Designing a minibinder against a DUF5615 protein

The target is a DUF5615 domain-containing protein from Chloroflexota, and its sequence here may cover just one domain.

Target sequence: MPHAEISPGLGVLLDQNVPLAVAAWLRRRQSKWNVFHILELGLDGCTDREAFDWAQANRCVIITFDNDFADRRSFASLENYGIILLRVRPTTSEEAQGALRRLFDQTEEKDLQCCLVIVARSRIRIRPRTVQEFGS

The site spans a strand, neighbouring helices and several loops, mixing aromatic and aliphatic side chains with acidic ones and exposed backbone. An 89-residue minibinder meets it with its second and third helices.

Starting binder: NEEEEKKKLKKEAKKIAKEIEKILKEIEKLVFSGFSKRALKYLYRIYKYFKRQYKLAVKSDDLEALQRLLIQLKYHLEYVKRKQKEAQQ

Predicted starting complex, target first:
């Protein structure tokens, strides 16, 4: 084949409570990314587990305001492609875009994959998946 | 040789479009084959979303959009197959 197959850009799934304007903003800023929103996909009638399962199967990092996605007993310890938790208030499009802009200024796409990323106003924490110790 | 390069890109776009159409037909068959009413509802919505994205990519003659869509549809097809197996167990 004379042409090279393009590498897929990062997949992201924006949680139901993230404003749709953030999806539009991301598509303009990250034109190679595959940006999905729960409402656009019709996943708003699904449980958080079903949305999580779809995101993992489709190689999508989840972007959310919801701390439950960071809960080790629920989602963060499960195999996943990544979670970006926005800890900003108020949970508006402007605050979400500001948080994501700060994240993108300090990271590369590869830093976002398979990690729990926590973005607050003053601090960004990136935690790779932890291997569960057995017998400890 | 701009003319020859343009011809190659058109041929590749047609090849990718045919593959996408095969995957969309397979997804359609699976979605309507035996899911619960609840699962059918959201799987059908996702199918419609991808079908619209395909139509937009074809209309815009956007090879890169078609290439990205093909990769995403391969992932989604495997998801639908897994959900079908779970529903039949």
């Amino acid at each position: 084949m004379p042409h090279a197959e393009i590498s897929p850009g990062l997949g992201v799934l924006l949680d139901q409570n993230v404003p749709l304007a953030v999806a539009a903003w991301l598509r303009r800023r990250q034109s190679k990314w595959n940006v999905f929103h729960i409402l656009e996909l019709g996943l708003d009638g699904c449980t958080d587990r079903e949305a999580f399962d779809w995101a993992q199967a489709n190689r999508c990092v989840i972007i959310t305001f919801d701390n439950d996605f960071a809960d080790r007993r629920s989602f963060a310890s499960l195999e996943n492609y990544g979670i970006i938790l926005l800890r900003v208030r108020p949970t508006t499009s402007e605050e979400a875009q500001g948080a994501l802009r700060r994240l993108f200024d300090q990271t590369e796409e590869k830093d976002l994959q398979c990690c729990l990323v926590i973005v607050a106003r003053s601090r960004i924490r990136i935690r790779p998946r932890t291997v569960q110790e057995f017998g400890s | 040789n701009e003319e020859e390069e343009k011809k190659k890109l058109k041929k590749e776009a047609k090849k990718i479009a045919k593959e996408i159409e095969k995957i969309l037909k397979e997804i359609e068959k699976l979605v309507f084959s035996g899911f619960s009413k609840r699962a059918l509802k959201y799987l059908y919505r996702i199918y419609k979303y991808f079908k619209r994205q395909y139509k937009l990519a074809v209309k815009s003659d956007d090879l890169e959009a078609l290439q990205r869509l093909l990769i995403q549809l391969k992932y989604h097809l495997e998801y639908v197959k897994r959900k079908q197996k779970e529903a039949q167990q």

All structures and binding effects here are computed predictions, and none is measured. Each candidate makes a few swaps in the binder and is compared with the working design, the best so far.

Q: What comes of Arg45→Thr, Tyr49→Glu and Ile71→Val?

A: The candidate is inferior by the score, and its pose shifts. On helix 2, Thr45 lacks arginine's salt bridge to target Asp44. Tyr49 lies against target Phe36, Glu40 and Leu41, whereas Glu49 keeps only Leu41 and brings a negative charge near Glu40, probably a poor match. Val71, on helix 3, still meets target Pro8.

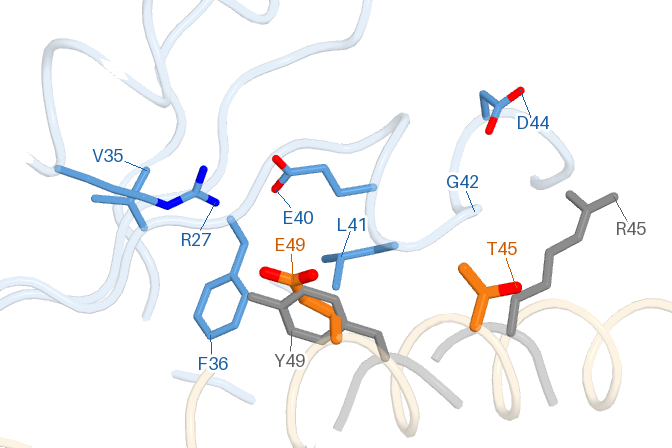
Tyr49→Glu and Arg45→Thr near target Phe36, Glu40, Leu41 and Asp44, with old side chains gray, new ones orange and target residues blue. Here and below, any dashes link polar atoms that lie close in one sampled model; the text counts only contacts that most of the models share.

Q: How do Tyr42→Arg, Tyr47→Phe and Gln67→Glu fare?

A: By the score, this set is far inferior. Arg42 retains tyrosine's contacts with target Leu43 and Cys46 and adds a salt bridge to Glu50. However, binder Arg38 loses its hydrogen bond to the target's Gly45 backbone, and position 67 leaves target Ile6. Position 47 has no steady contact either way. A new salt bridge does not guarantee a gain.

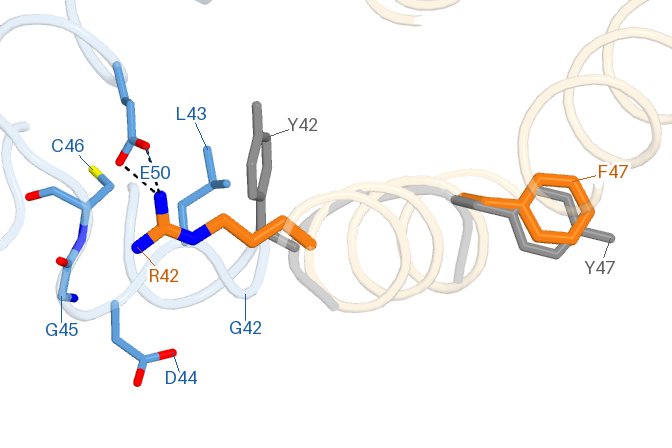
Tyr42→Arg and Tyr47→Phe, shown with target Leu43, Cys46 and Glu50.

Q: What about Glu12→Gln, Glu64→Gln and Tyr79→Phe?

A: The result is inferior by the score. Position 12, on helix 1, stays clear of the target, and position 64 loses only a faint touch on target Ile6. Without the hydroxyl, the ring at 79 keeps target Trp54 and Ala57 but drops Asp53, while binder Tyr42 slips off target Cys46. Removing two negative charges may also matter.

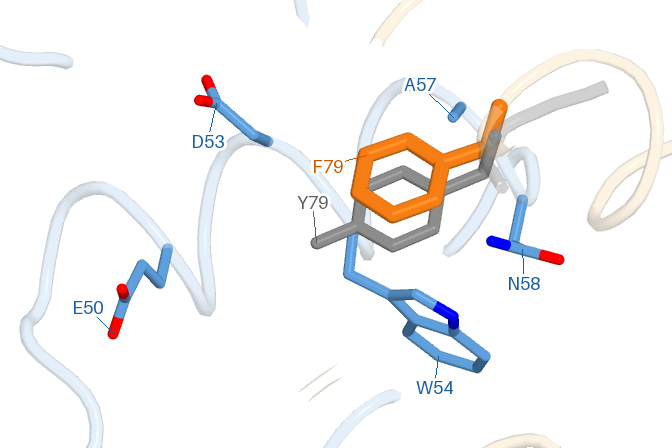
Tyr79→Phe beside target Asp53, Trp54 and Ala57.

Q: What happens with Lys15→Phe, Gln72→Tyr and His76→Thr?

A: This candidate is superior by the score and becomes the working design, carrying all three swaps forward. Tyr72 keeps glutamine's contacts with target Asn34 and Phe36 and extends to Asn58; a broad ring with a polar tip plausibly suits this mixed surface. Thr76 gives up histidine's hydrogen bonds to target Trp54 and Asn58, and position 15 has no steady contact.

Binder Arg38 loses its bond to target Gly45, but binder Arg68 now rests on target Lys32 and hydrogen-bonds to the backbone of Ser31 and Trp33. No one swap can claim the gain.

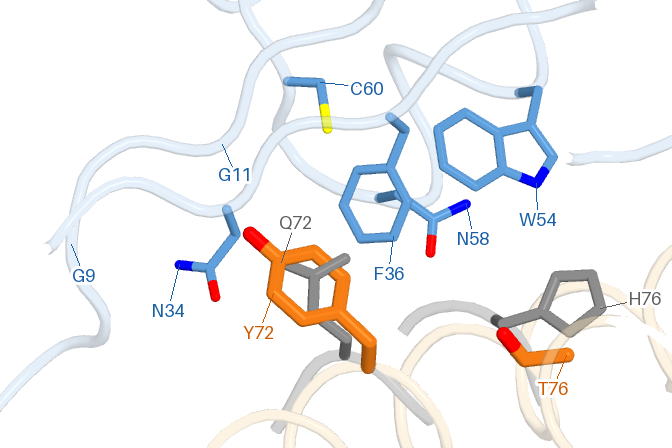
Gln72→Tyr and His76→Thr near target Asn34, Phe36, Trp54 and Asn58.

Q: How do Tyr75→Arg and Tyr79→Ile compare?

A: The pair is far inferior by the score. Arg75 preserves tyrosine's packing on target Asn58 and Arg59 and bonds to the Asn58 backbone, but it sets a positive charge beside Arg59. Ile79 reaches target Ala57 without the ring's contact on Trp54. Binder Tyr42 and Arg68 each lose a contact too. Repulsion and reduced coverage could both contribute.

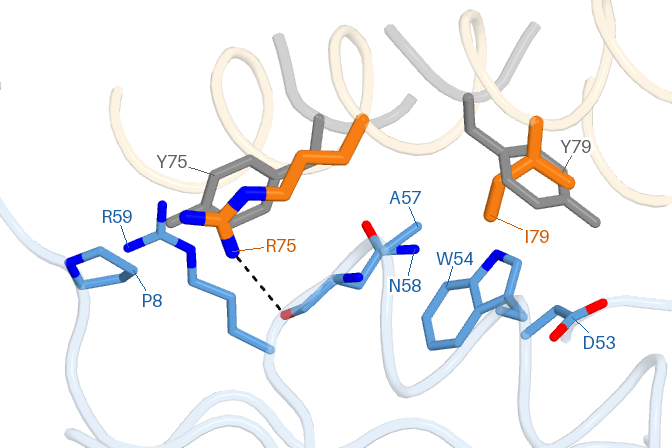
Tyr75→Arg and Tyr79→Ile with target Trp54, Ala57, Asn58 and Arg59.

Q: What follows from Arg45→Gly, Phe50→Arg and Tyr72→Arg?

A: It is far inferior by the score, with no reliable binding pose predicted. In the working design, Phe50 and Tyr72 both lie on target Phe36, and Arg45 engages target Gly42 and Asp44. Two arginines likely suit that aromatic patch poorly, and glycine removes a side chain while loosening a helix.

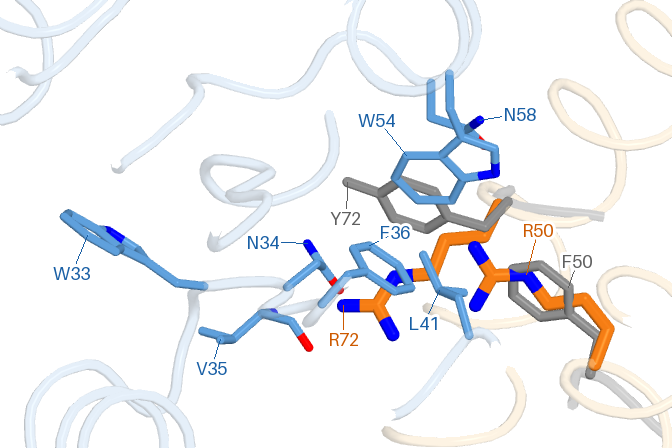
Tyr72→Arg and Phe50→Arg overlaid on the earlier pose, near target Asn34, Phe36 and Trp54.

Q: And Glu12→Trp with Tyr72→Leu?

A: The score rates this far inferior, and the binder cannot be placed with confidence. Glu12 has no steady target contact, so suspicion falls on position 72. Leucine, shorter and without a hydroxyl, may not span target Asn34, Phe36 and Asn58 as tyrosine does, though the tryptophan's role remains open.

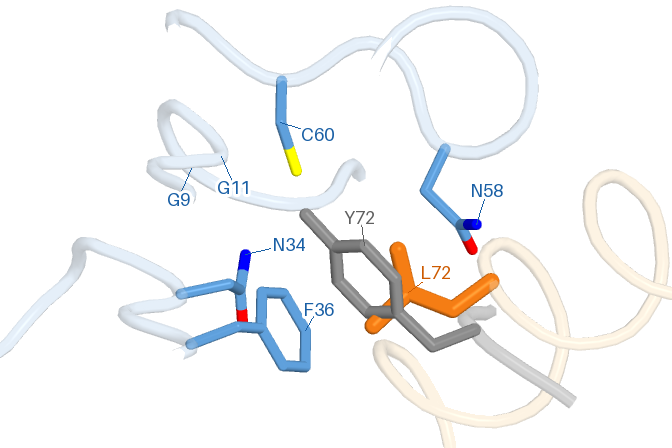
Tyr72→Leu beside target Asn34, Phe36 and Asn58.

Q: Where do Glu12→Trp, Arg45→Trp and Glu64→Gln lead?

A: They give a design that is far inferior by the score. Trp45 only grazes target Leu41, forfeiting arginine's backbone bond to Gly42 and salt bridge to Asp44. Position 64 stops brushing target Lys32, and binder Arg68 loses its bond to target Trp33. Fresh packing of Trp12 on target Pro2, and of binder Ile71 on target Ile6, apparently cannot compensate.

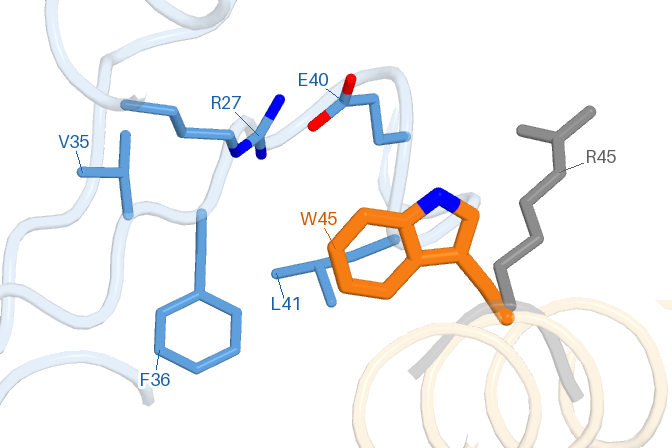
Arg45→Trp near target Glu40 and Leu41, with the old binder overlaid on the new pose.

Q: What is the effect of Tyr42→Leu and Ile46→Pro?

A: The pair is superior by the score, and both swaps enter the working design. Leu42 packs against target Glu50 instead of Leu43 and Cys46, while Pro46 keeps isoleucine's contact with Leu43. Binder Phe50 gains target Trp54 as binder Tyr79 loses it. Proline usually disturbs a helix, but here the more compact pair may let helix 2 settle differently. The contacts alone leave the gain unexplained.

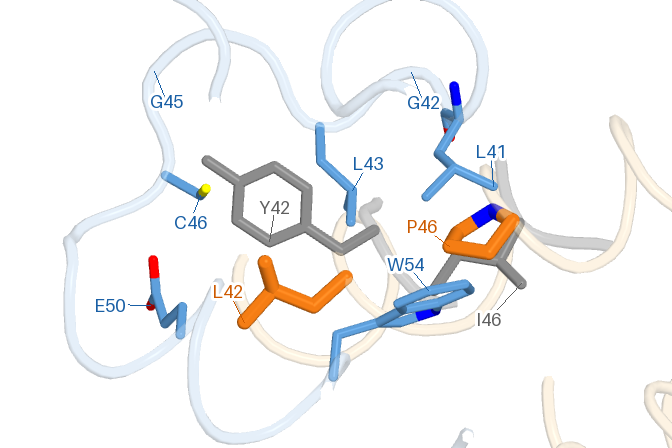
Tyr42→Leu and Ile46→Pro near target Leu43, Cys46, Glu50 and Trp54.

Q: How do Pro46→Ile, Ala65→Asp and Gln67→Lys perform?

A: By the score, the candidate is inferior despite added contacts. Ile46 touches target Trp54 as well as Leu43, and binder Lys83 forms a salt bridge with target Asp53. However, position 67 leaves target Ile6, and binder Arg68 loses its bond to target Trp33. Asp65 makes no steady contact, though aspartate favors helices less than alanine. Proline's own worth is not isolated.

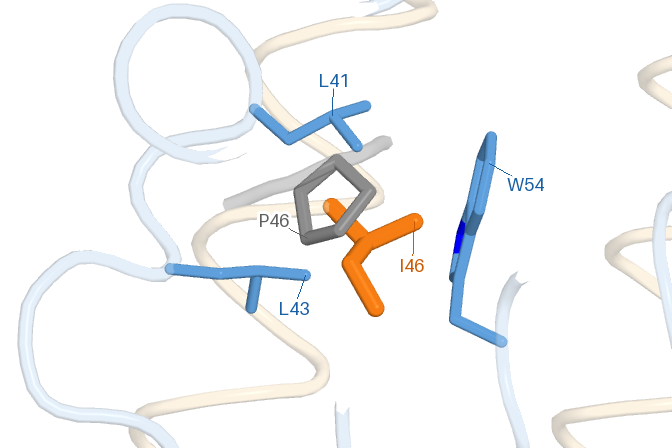
Pro46→Ile with target Leu41, Leu43 and Trp54.

Q: What do Lys74→Trp and Tyr79→Ile do?

A: They are far inferior by the score and yield no trustworthy pose. In the working design, Lys74 has no steady target contact and Tyr79 rests on target Ala57. Both candidates containing Ile79 fall sharply, suggesting that its branched shape replaces the ring poorly, though each carries another swap.

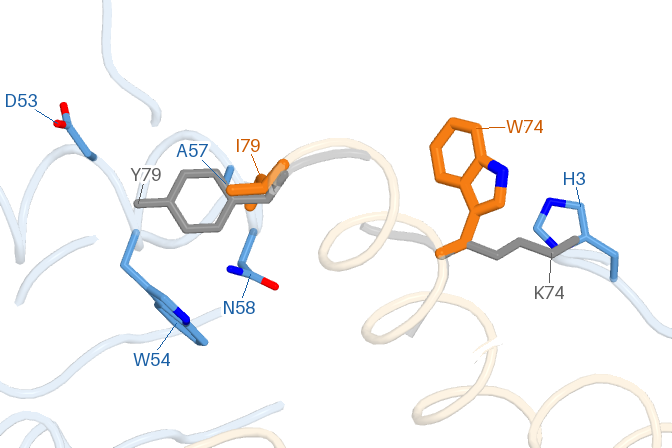
Tyr79→Ile and Lys74→Trp overlaid on the earlier pose, with target His3, Trp54 and Ala57.

Q: What about Phe15→Arg and Lys74→Arg?

A: The score is about level, and the working design stands. Neither original residue has a steady target contact. Arg15 merely brushes target His3, and Arg74 keeps the positive charge without finding a partner, consistent with both positions being peripheral.

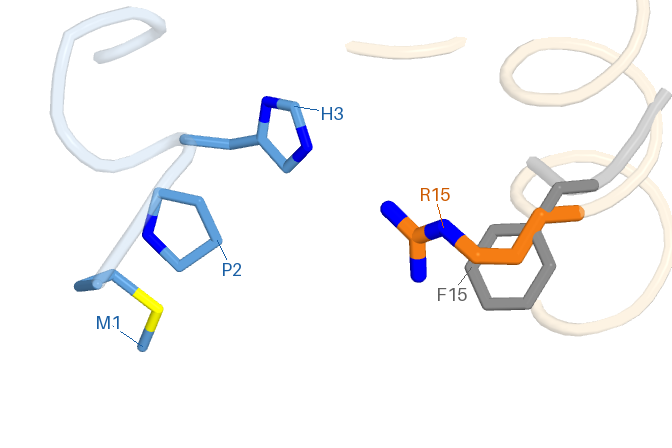
Phe15→Arg near target Met1, Pro2 and His3.

Q: How do Arg45→Lys and Tyr49→Leu turn out?

A: Together they are far inferior by the score. Lys45 touches target Gly42 without arginine's backbone bond. Leu49 keeps target Leu41 but loses Phe36 and Glu40, suggesting that hydrophobicity cannot replace the ring's reach. Binder Lys41 takes over Arg38's salt bridge to target Glu50, while binder Phe50 leaves target Trp54 and binder Arg68 leaves target Lys32.

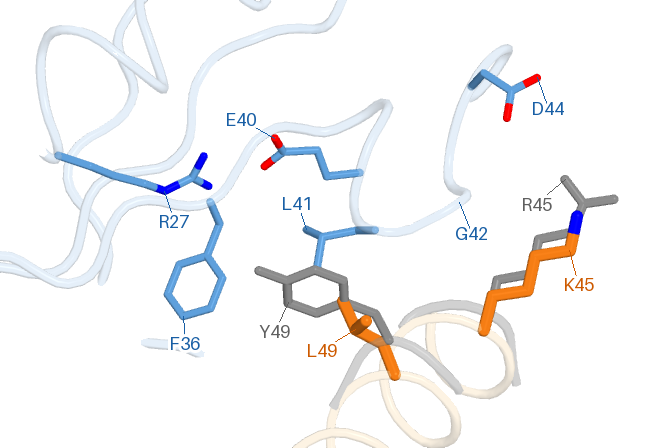
Tyr49→Leu and Arg45→Lys beside target Phe36, Glu40, Leu41 and Gly42.

Q: What results from Lys41→Ile and Arg45→Tyr?

A: The candidate is roughly even by the score and is not adopted. The hydrogen bonds from Lys41 and Arg45 to the target backbone at Asp44 and Gly42 both vanish. Tyr45 still lies on Gly42, and Ile41 skims target Leu43. Those bonds therefore seem dispensable here, perhaps because a flat ring covers glycine much as arginine's flat tip can.

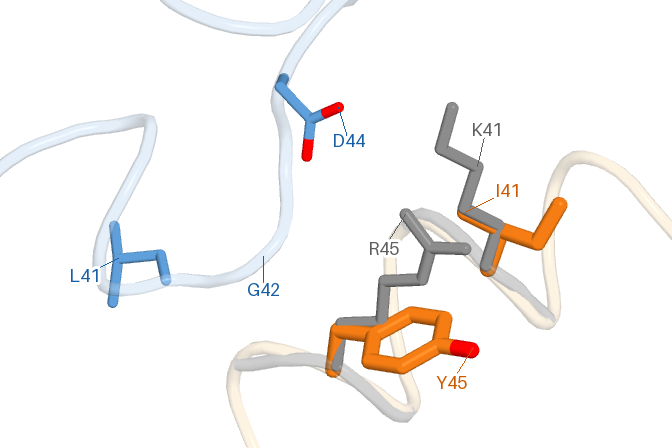
Arg45→Tyr and Lys41→Ile near target Leu41, Gly42 and Asp44.

Q: What happens with Phe15→Lys, Pro46→Gln and Thr76→Tyr?

A: This set is far inferior by the score, and the pose moves. Gln46 keeps target Leu43 and adds a bond to the Leu41 backbone. Position 76 loses its light touch on target Asn58, and position 15 stays clear. Binder Tyr49 leaves target Phe36, and binder Arg45 switches from target Gly42 to Asp44. Larger side chains at 46 and 76 may displace the helices.

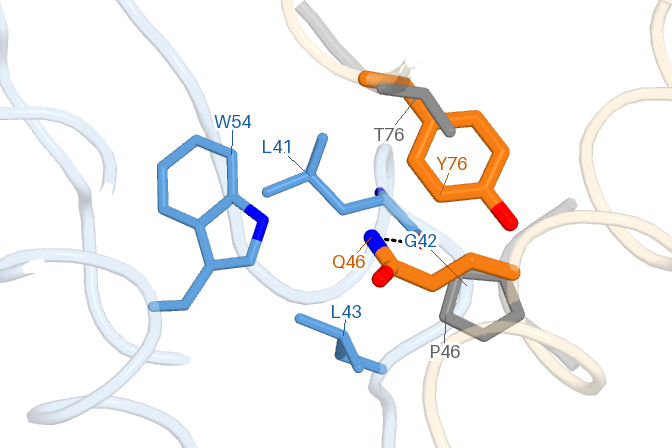
Pro46→Gln and Thr76→Tyr near target Leu41, Leu43 and Trp54, with the old binder overlaid on the new pose.

Q: How do Lys74→His and Tyr75→Asp fare?

A: The score finds them far inferior. Asp75 forms a salt bridge with target Arg59 but surrenders tyrosine's packing on it and Asn58. Position 74 still has no steady contact. Binder Tyr72 gains a bond to target Asn34, yet binder Arg68 releases the target's Ser31–Trp33 loop. With both charges faring poorly at 75, the neutral ring appears to be what suits it.

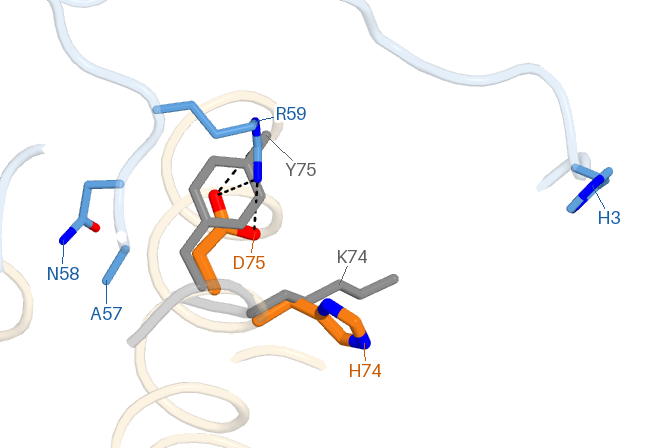
Tyr75→Asp and Lys74→His with target His3, Asn58 and Arg59.

Q: What comes of Phe15→Ser and Arg45→Ile?

A: The candidate is far inferior by the score. Ile45 touches target Gly42 without the hydrogen bond, position 15 stays clear, and binder Arg68 leaves target Lys32. Tyr45 also lacks that bond yet holds level, so side-chain shape or an effect of serine on helix 1 is more plausible. The contacts do not settle it.

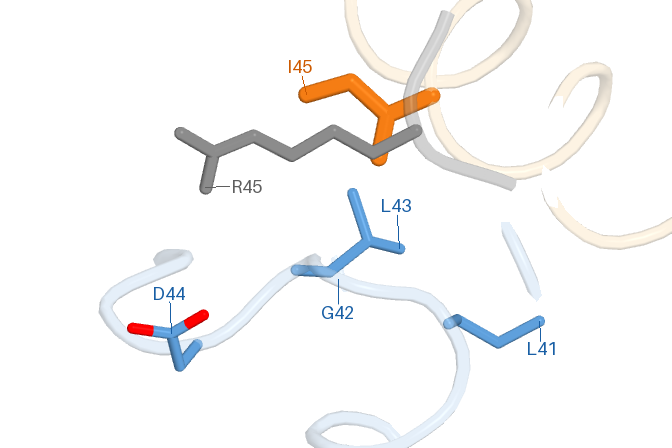
Arg45→Ile near target Leu41, Gly42 and Asp44.

The best design overall combines Lys15→Phe, Tyr42→Leu, Ile46→Pro, Gln72→Tyr and His76→Thr. It is far superior to the start by the score, and its interface is predicted with confidence.

Final binder: NEEEEKKKLKKEAKFIAKEIEKILKEIEKLVFSGFSKRALKLLYRPYKYFKRQYKLAVKSDDLEALQRLLIYLKYTLEYVKRKQKEAQQ

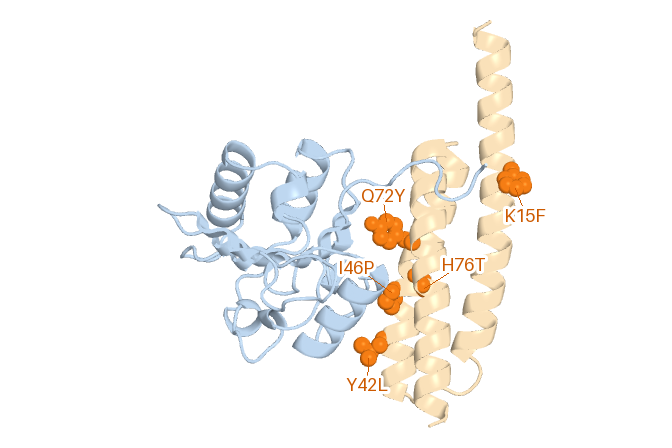
The final complex, with the target pale blue, the binder pale orange and side chains that differ from the start as orange spheres.

The predictions favor a binder that covers this site with aromatic rings. Binder Tyr49, Phe50 and Tyr72 surround target Phe36, Phe50 also meets target Trp54, Tyr75 covers target Asn58 and Arg59, and Tyr79 rests on target Ala57. Compact residues at binder positions 42, 46 and 76 accompany the gains. Around the edges, the models favor Arg68 against the target's Ser31–Trp33 backbone, Gln67 on target Ile6, and arginine or possibly tyrosine at 45 over target Gly42. They also retain binder Ile71 on target Pro8 and binder Arg38 paired with target Glu50.

Because the swaps come in groups, each preference is an inference. The predictions argue against replacing those rings with charged or aliphatic side chains, placing like charges beside target Glu40 or Arg59, and giving up broad packing for a single salt bridge.